# Side-chain swaps in a nanobody against ribosomal protein bS6

The target is small ribosomal subunit protein bS6 from a Latescibacteria bacterium.

Target sequence: MQRIYEMVVVLDPQLEDEGREAAIGRIKDLLSARGGEVLSVEHWGVRRLAYEIRKRRQGYYILFFFRADGSTIPEFERNLNMDDAVLRHLIIVSEENPTAQEAA

Starting nanobody, numbered sequentially along the chain: QVQLQESGGGLVQPGGSLRLSCAASGFTFENAFLRWYRQAPGEEREFVAFIRAGSSYTNYADSVKGRFTISRDNGKNTLYLQMNSLKPEDTAVYFCVAVDVFYGYSWGQGTQVTVSS

Predicted structure:
């Protein structure tokens, strides 16, 4: 069953534009390969971290809004944890049901 | 450390209004997803309203749509819930919740709202 999720991704701040776009592309590919879809991408830019990660005191924040089957989330998170470009992520379930807006 | 402190609860007659506030500290407020939950006696906690980080997107439980409005003031690190047309079934302890990429879910202590004639 598809649900809408929101995700904050914190990328390595030393990535240049091409590296950031490559990371976004990998995220889109991971989701689409399992039937999901990125609905929006909002760049928040470089921001100070609450605490240091991998010797970084800043990170590049991106907000994703995406649709996916909940059963695919654990593997998706494992892939994010292994991606060197990703310092941290957080996925939360949107309180919207994607099928509720499509009228039965 | 994350601190969330609710206020503005109280006793109100049916049809009345209340505005809840949640003062936040110890995290980057503007980067957090903010929510209100409530819990009536003997019930599980129930989602009430949500406001997304970094945008004005909001969503509400069906039971409160059109009556409640969630908002945030990033300059004051404060989350609000405007509650209009209150009904007895809105009686509950209302909790402020922040969801942050570093600290996860953080819950306030709650504020009591009682709607009774």
């Amino acid at each position: 069953m598809q649900r809408i999720y929101e995700m904050v991704v914190v990328l390595d701040p030393q990535l240049e534009d091409e590296g950031r776009e490559a990371a976004i592309g990998r995220i889109k590919d991971l989701l689409s390969a399992r039937g999901g879809e990125v609905l929006s991408v909002e760049h928040w830019g470089v921001r100070r971290l609450a605490y240091e990660i991998r010797k970084r005191r800043q990170g590049y924040y991106i907000l994703f809004f995406f649709r996916a089957d909940g059963s695919t989330i654990p593997e998706f998170e494992r892939n994010l944890n292994m991606d060197d470009a990703v310092l941290r992520h957080l996925i939360i379930v949107s309180e919207e049901n994607p099928t509720a807006q499509e009228a039965a | 450390q994350v601190q969330l402190q609710e206020s503005g609860g109280g006793l109100v007659q049916p049809g009345g209004s209340l505005r809840l506030s949640c003062a936040a500290s110890g995290f980057t407020f503007e980067n957090a997803f903010l929510r209100w939950y409530r819990q009536a006696p003997g019930e599980e906690r129930e989602f009430v309203a949500f406001i997304r980080a970094g945008s004005s997107y909001t969503n509400y439980a069906d039971s409160v749509k059109g009556r409640f409005t969630i908002s945030r003031d990033n300059g004051k690190n404060t989350l609000y819930l405007q509650m209009n047309s209150l009904k007895p079934e809105d009686t509950a302890v209302y909790f402020c919740v922040a969801v942050d990429v570093f600290y996860g879910y953080s819950w306030g202590q709650g504020t009591q709202v009682t709607v009774s004639s």

All structures and effects here come from comparing computed models of the interface, not from measurement.

## The nanobody's CDR2 and CDR3

What does Phe50→Arg + Phe102→Pro do to the starting nanobody? Its Phe50 rests against the target's Glu6, and its Phe102 against the target's Leu49, Ala50, Tyr51 and Ile53.

The design is predicted to bind far worse and is dropped. Its placement on the target is too uncertain to read contacts from. Proline removes both a large hydrophobic side chain and a backbone NH, but either swap could be responsible.

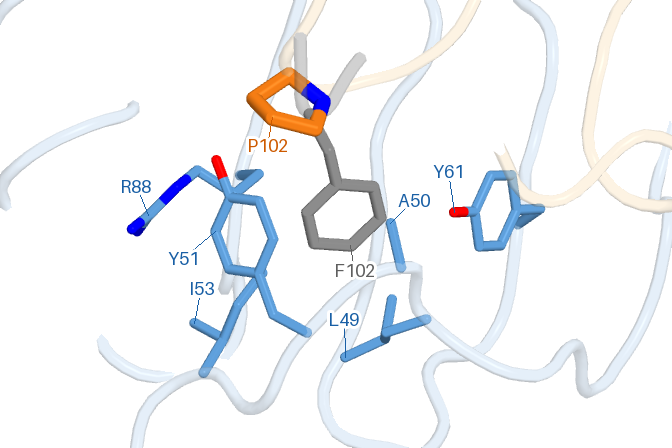
Phe102→Pro is shown near the target's Leu49, Ala50, Tyr51 and Ile53, with the old side chain gray, the new one orange and target residues blue. These views use one predicted model apiece and draw its polar contacts as dashes; a bond that most other predictions lack is treated as absent in the text.

How does Tyr57→Arg fare, given that this CDR2 tyrosine lies against the target's Glu96 and hydrogen-bonds to it?

Predicted affinity is about unchanged, so the starting design remains the running best. Arginine forms no salt bridge and only grazes the target's Glu96, Gln101 and Ala104, suggesting that the tyrosine's bond contributes little.

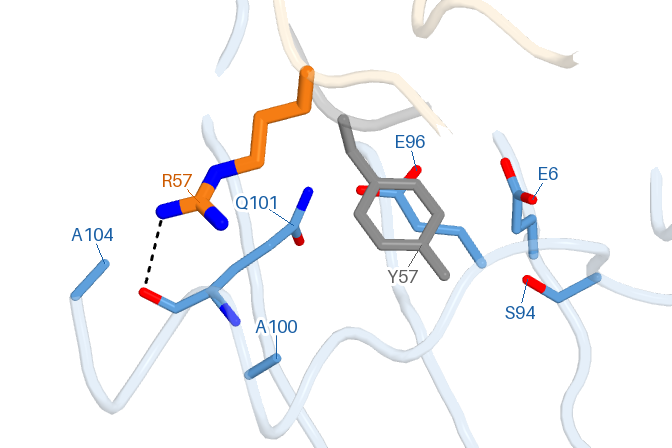
Tyr57→Arg is shown with the target's Glu96, Gln101 and Ala104.

What follows from Asp100→Glu, at a CDR3 residue that just brushes the target's Leu90?

The predicted effect is neutral, and the swap is not kept. Glutamate carries the same charge and makes the same faint contact, so its extra length apparently finds no use.

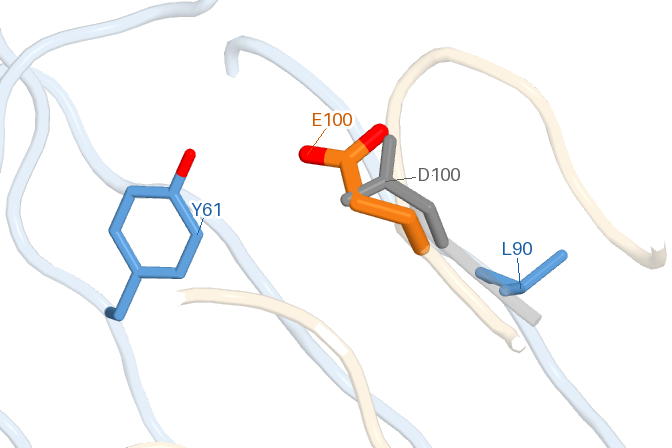
Asp100→Glu is shown with the target's Tyr61 and Leu90.

## Around the target's Arg47 to Ile53

Thr28 in CDR1 has no lasting contact with the target. What happens with Thr28→Ile?

This swap is expected to enhance affinity and joins the running best. Isoleucine settles against the target's Arg48, Leu49 and Ala50, while the nanobody's Tyr103 gains contact with the target's Tyr51. Replacing a small polar residue with a hydrophobic one probably extends the buried surface along this loop.

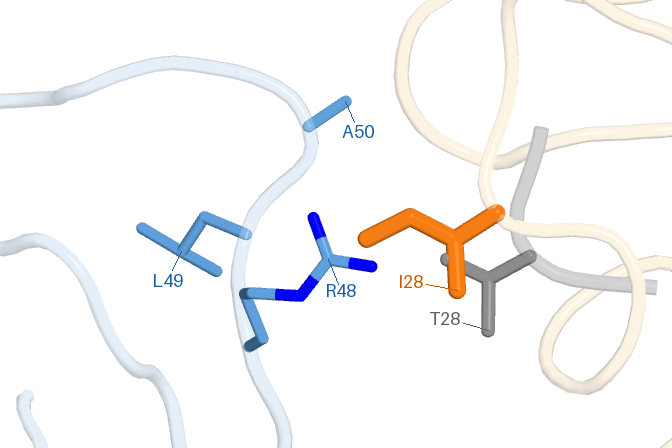
Thr28→Ile is shown with the target's Arg48, Leu49 and Ala50.

How does Arg52→Phe + Phe102→Asp compare? In the running best, Arg52 forms salt bridges with the target's Glu42 and Glu96 and touches its Leu63 and Phe65. Phe102 covers the target's Leu49–Ile53 patch and Arg88.

This is a poorer predicted binder, and neither swap stays. Phe52 meets the target's Glu6, Trp44, Leu63 and Phe65 but cannot form salt bridges. Asp102 pairs with the target's Arg88 yet loses Leu49 and Ile53. The new contacts seemingly fail to repay the lost charge pairs and hydrophobic cover.

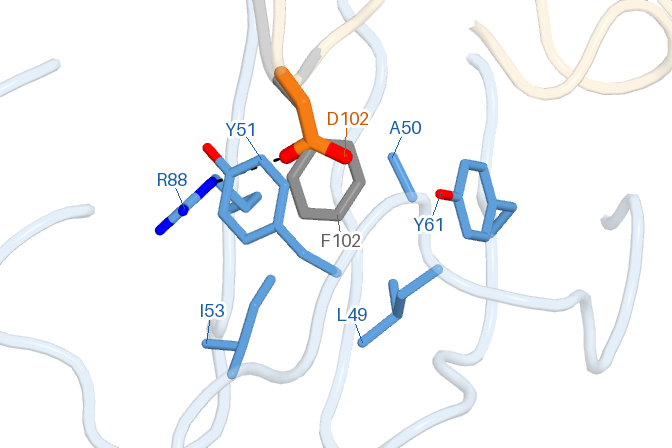
Phe102→Asp is shown with the target's Leu49–Ile53 patch and Arg88.

What about Asn31→Met + Tyr105→Lys? Asn31 hydrogen-bonds to the target's Arg47 and touches its Tyr61, while Tyr105 leans on the target's Ile92.

The design is predicted to bind about as well and is set aside. Met31 trades the hydrogen bond for contact with the target's Trp44, keeping Tyr61, and Lys105 has no steady partner. Both swaps may be minor, or a gain may cancel a loss.

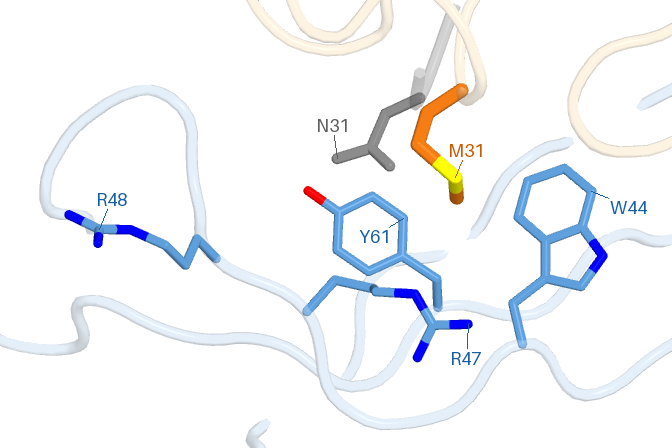
Asn31→Met is shown with the target's Trp44, Arg47 and Tyr61.

Ile28 lies along the target's Arg48 to Ala50, and Tyr103 against its Ala50 and Tyr51. Where does Ile28→Phe + Tyr103→Val lead?

The predicted effect is negative, and the running best stands. Phe28 touches the same residues as isoleucine, whereas Val103 loses its hold on the target. The shorter side chain at 103 is the likelier cause, though it is not tested alone.

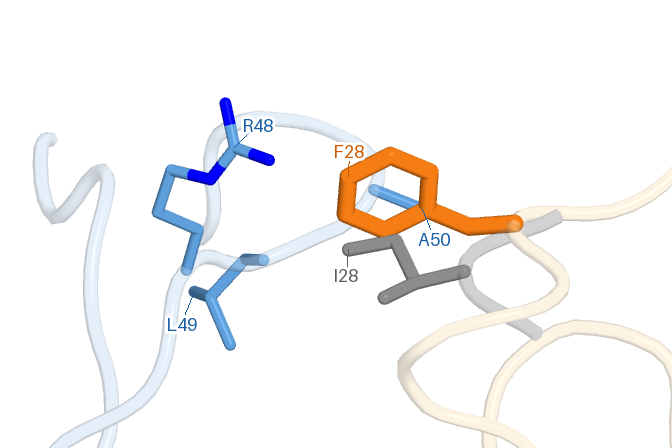
Ile28→Phe is shown with the target's Arg48, Leu49 and Ala50.

## The target's strands and neighboring loops

What comes of Val99→Leu, where the CDR3 valine touches the target's Leu90 and Ile92?

It is expected to reduce affinity and is not adopted. Leucine keeps both contacts, but the nanobody's Arg35 loses its salt bridge with the target's Glu95. In this setting, the larger side chain may disturb nearby polar contacts.

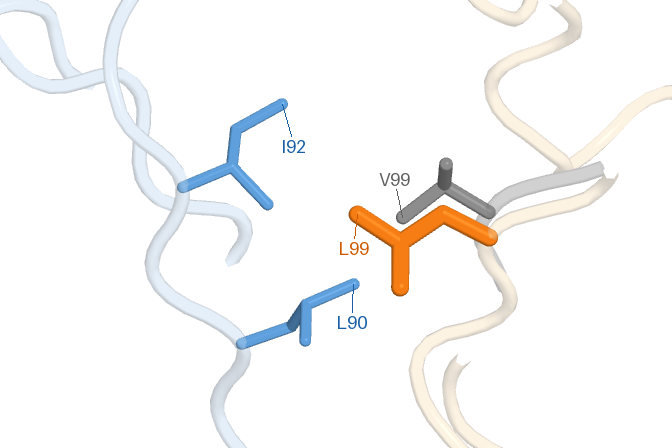
Val99→Leu is shown with the target's Leu90 and Ile92.

How does Phe50→Tyr + Phe102→Met fare? Phe50 currently touches the target's Glu96, and Phe102 its Leu49–Ile53 patch and Arg88.

The pair gives a better predicted binder and becomes the running best. Tyr50 hydrogen-bonds to the target's Glu6, which also gains a salt bridge with the nanobody's Arg52 as that arginine leaves the target's Glu42. Met102 keeps the hydrophobic patch and adds a backbone hydrogen bond to the target's Tyr51. A hydroxyl plausibly suits the carboxylate, and flexible methionine may let the backbone approach, but their shares cannot be separated.

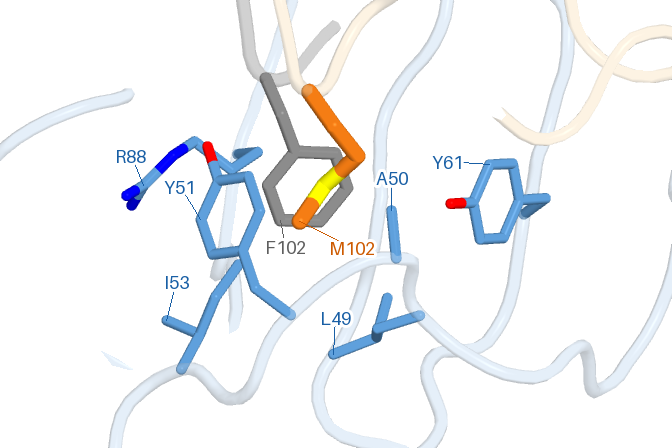
Phe102→Met is shown with the target's Leu49, Ala50, Tyr51 and Ile53.

## Around the target's Trp44 and Glu6

What is the effect of Asn31→Leu + Gly54→Leu? Asn31 hydrogen-bonds to the target's Arg47, and Gly54 only skims its Glu42 and Trp44.

The design is predicted to bind better, and both swaps are carried forward. Leu31 contacts the target's Trp44, Arg47 and Tyr61, and Leu54 also rests on Trp44. Covering the large tryptophan ring with nonpolar side chains probably outweighs the lost hydrogen bond, although neither leucine can be credited alone.

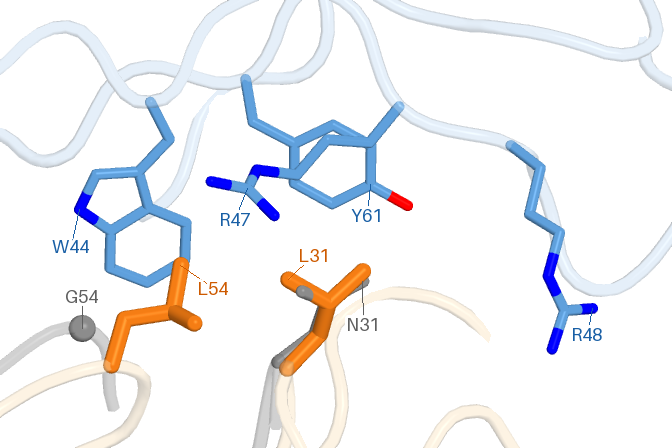
Asn31→Leu + Gly54→Leu is shown with the target's Trp44, Arg47 and Tyr61.

With Leu54 on the target's Trp44 and Tyr103 on its Ala50 and Tyr51, what does Leu54→Pro + Tyr103→Asp bring?

These swaps are expected to reduce affinity and are discarded. Pro54 still meets Trp44, but Asp103 scarcely reaches the target's Tyr51, and the nanobody's Met102 loses the target's Ala50. As with valine, a shorter residue at 103 seems to loosen the hold on this loop, though proline may also strain CDR2.

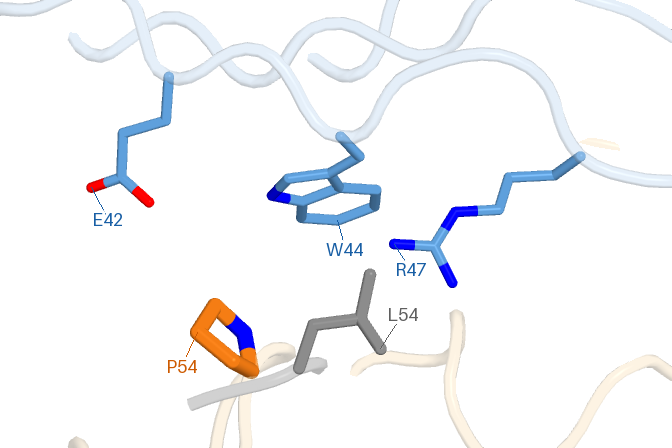
Leu54→Pro is shown with the target's Glu42, Trp44 and Arg47.

How does Arg52→Leu + Asp100→Asn turn out? Arg52 pairs with the target's Glu6 and touches its Phe65, while Asp100 remains at the fringe of the target's Leu90.

The predicted effect is strongly negative, so neither is kept. Leu52 retains Phe65 but loses the salt bridge, and Asn100 makes the same faint contact as aspartate. Leaving Glu6 without its positive partner is a likely cost, though Asp100 may also help shape CDR3.

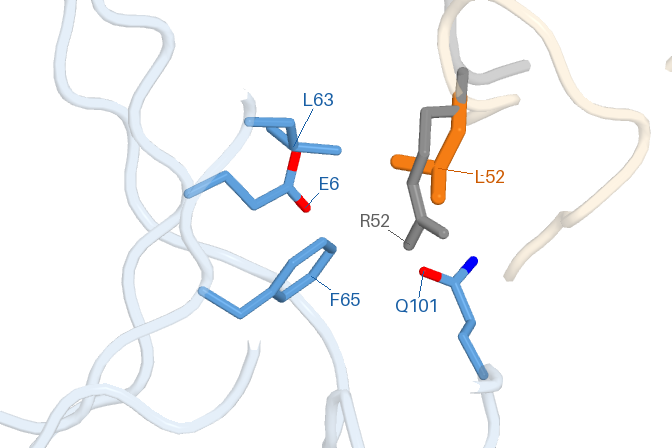
Arg52→Leu is shown with the target's Glu6, Leu63 and Phe65.

## The target's surface from Val8 to Ile92

Val101 in CDR3 sits among the target's Val8, Val10, Tyr61, Arg88, His89 and Leu90. What does Val101→Leu do?

It yields a far poorer predicted binder and is rejected. Leucine keeps most neighbors but loses the target's Val8. Elsewhere, the nanobody's Leu31 and Tyr103 lose the target's Arg47 and Ala50, respectively. So large a penalty for one added carbon suggests a tight pocket that fits valine's compact shape.

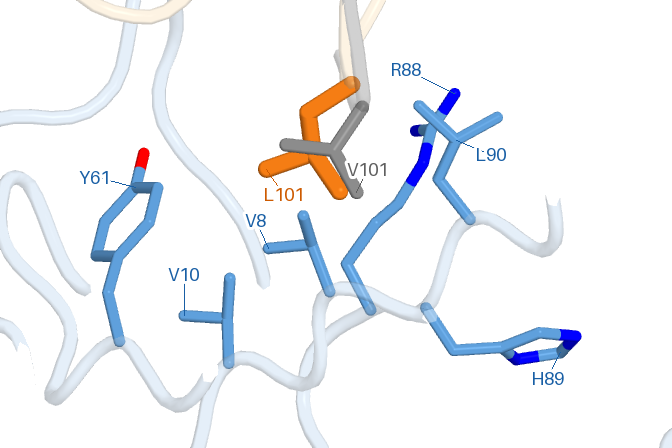
Val101→Leu is shown with the target's Val8, Val10, Tyr61, Arg88, His89 and Leu90.

What happens with Val101→Trp + Met102→Thr? Val101 occupies that pocket, and Met102 covers the target's Leu49–Ile53 patch while bonding to Tyr51 through its backbone.

This design is predicted to bind much worse, leaving the running best in place. The nanobody shifts, and Trp101 lies against the target's Val8, Trp44, Leu90 and Ile92. Thr102 loses the target's Leu49 and Ile53, and its backbone bonds to Arg88 instead of Tyr51. Tryptophan is probably too bulky for the pocket, and threonine too short for the patch.

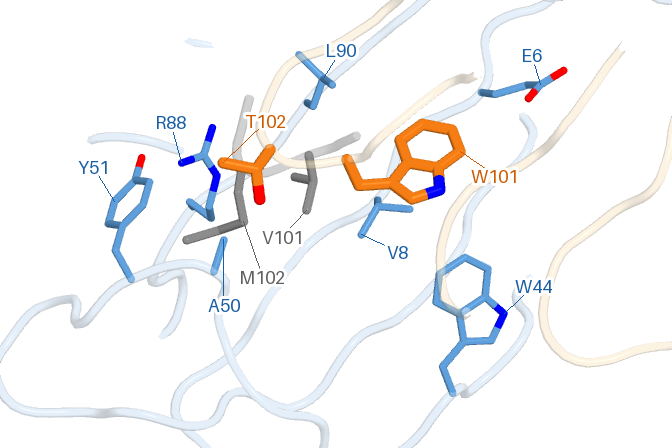
Val101→Trp + Met102→Thr is shown with the target's Val8, Trp44, Tyr51, Arg88 and Leu90.

How does Val99→Leu fare in the present running best, where valine still touches the target's Leu90 and Ile92?

Here the predicted effect is positive, and the swap is kept. Leu99 contacts only Ile92, while the nanobody's Arg35 gains a hydrogen bond to the backbone of the target's Val93 and keeps its salt bridge. The swaps adopted at 31, 50, 54 and 102 may have changed the fit enough to accommodate leucine, so a swap's value can depend on its surroundings.

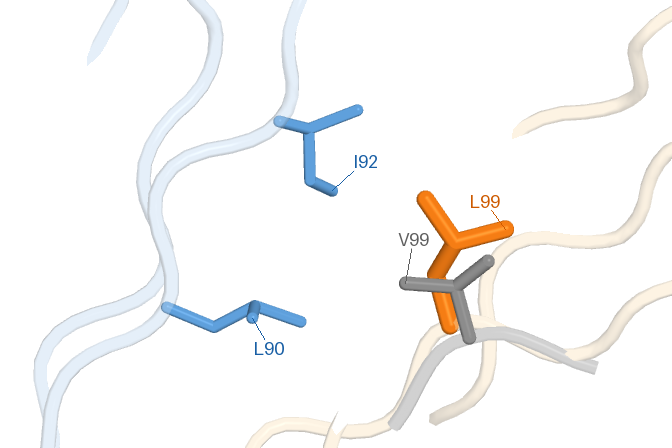
Val99→Leu is shown beside the target's Leu90 and Ile92.

## The target's Val93–Gln101 loop and nearby strands

Arg35 in CDR1 bonds to the backbone of the target's Val93 and pairs with its Glu95. What follows from Arg35→Phe?

The swap is expected to reduce affinity and is dropped. Phenylalanine can make neither interaction and only grazes the target's Ile92. New nonpolar contacts elsewhere apparently do not replace a positively charged hydrogen-bond donor here.

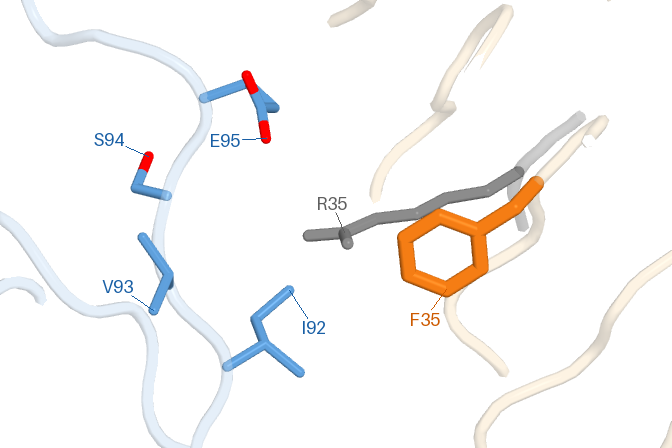
Arg35→Phe is shown with the target's Ile92, Val93 and Glu95.

What about Tyr57→Leu + Asp100→Pro? Tyr57 now only brushes the target's Thr99 and Gln101, and Asp100 its Leu90.

The predicted effect is sharply negative, and both are left behind. Leu57 has no stable contact and Pro100 stays marginal, but the nanobody's Val101 loses the target's Val10, Tyr61 and Arg88. Proline's restricted backbone may pull its neighbor partly out of the pocket.

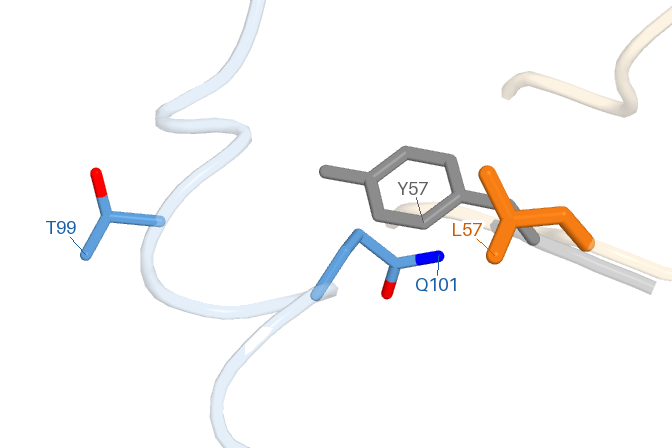
Tyr57→Leu is shown with the target's Thr99 and Gln101.

How does Tyr57→Asn + Val101→Trp compare, with Tyr57 lightly touching the target's Thr99 and Gln101, and Val101 seated in its pocket?

It is a much poorer predicted binder and is not kept. Asn57 makes no lasting contact, and Trp101 again lies toward the target's Trp44 and Ile92, away from Val10, Tyr61, Arg88 and His89. The nanobody's Phe33 loses the target's Val8 and Ile92, and Arg35 loses its backbone bond. Crowding by tryptophan is the likeliest explanation.

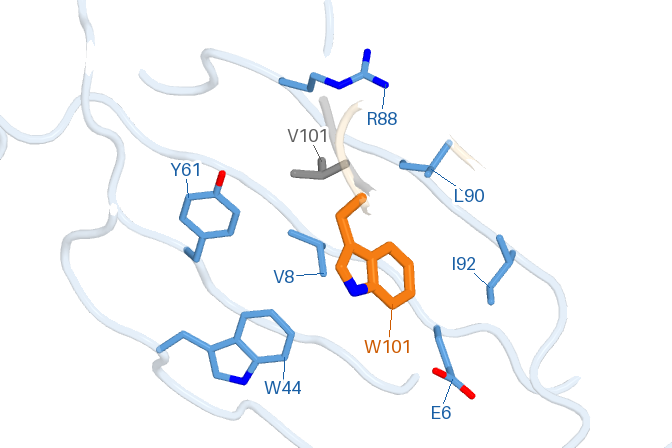
Val101→Trp is shown with the target's Val8, Trp44, Tyr61, Leu90 and Ile92.

## The whole interface

The best design carries Thr28→Ile + Asn31→Leu + Phe50→Tyr + Gly54→Leu + Val99→Leu + Phe102→Met. It is predicted to bind far better than the start, with a confidently modelled interface.

Final sequence: QVQLQESGGGLVQPGGSLRLSCAASGFIFELAFLRWYRQAPGEEREFVAYIRALSSYTNYADSVKGRFTISRDNGKNTLYLQMNSLKPEDTAVYFCVALDVMYGYSWGQGTQVTVSS

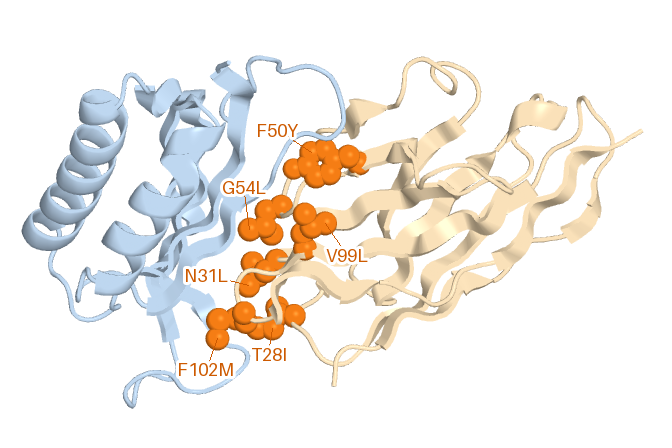
The final complex is shown with the target pale blue, the nanobody pale orange and the side chains that differ from the start as orange spheres.

The predictions favor a compact hydrophobic center. The nanobody's Val101 fills the pocket around the target's Val8, Val10, Tyr61 and Leu90, with Phe33 and Leu99 nearby on the target's Ile92, though leucine at 99 helps only in the later setting. Around this center, they favor leucines at 31 and 54 on the target's Trp44, and isoleucine at 28, methionine at 102 and tyrosine at 103 along the target's Arg48–Ile53 loop.

The target's acidic residues appear to want polar partners: the nanobody's Tyr50 and Arg52 for Glu6, and Arg35 with the framework's Tyr37 for Glu95.

The predictions disfavor anything larger than valine at 101 and nonpolar replacements for the arginines at 35 and 52. On the evidence of paired swaps, they also argue against short side chains at 102 and 103 and proline within CDR3.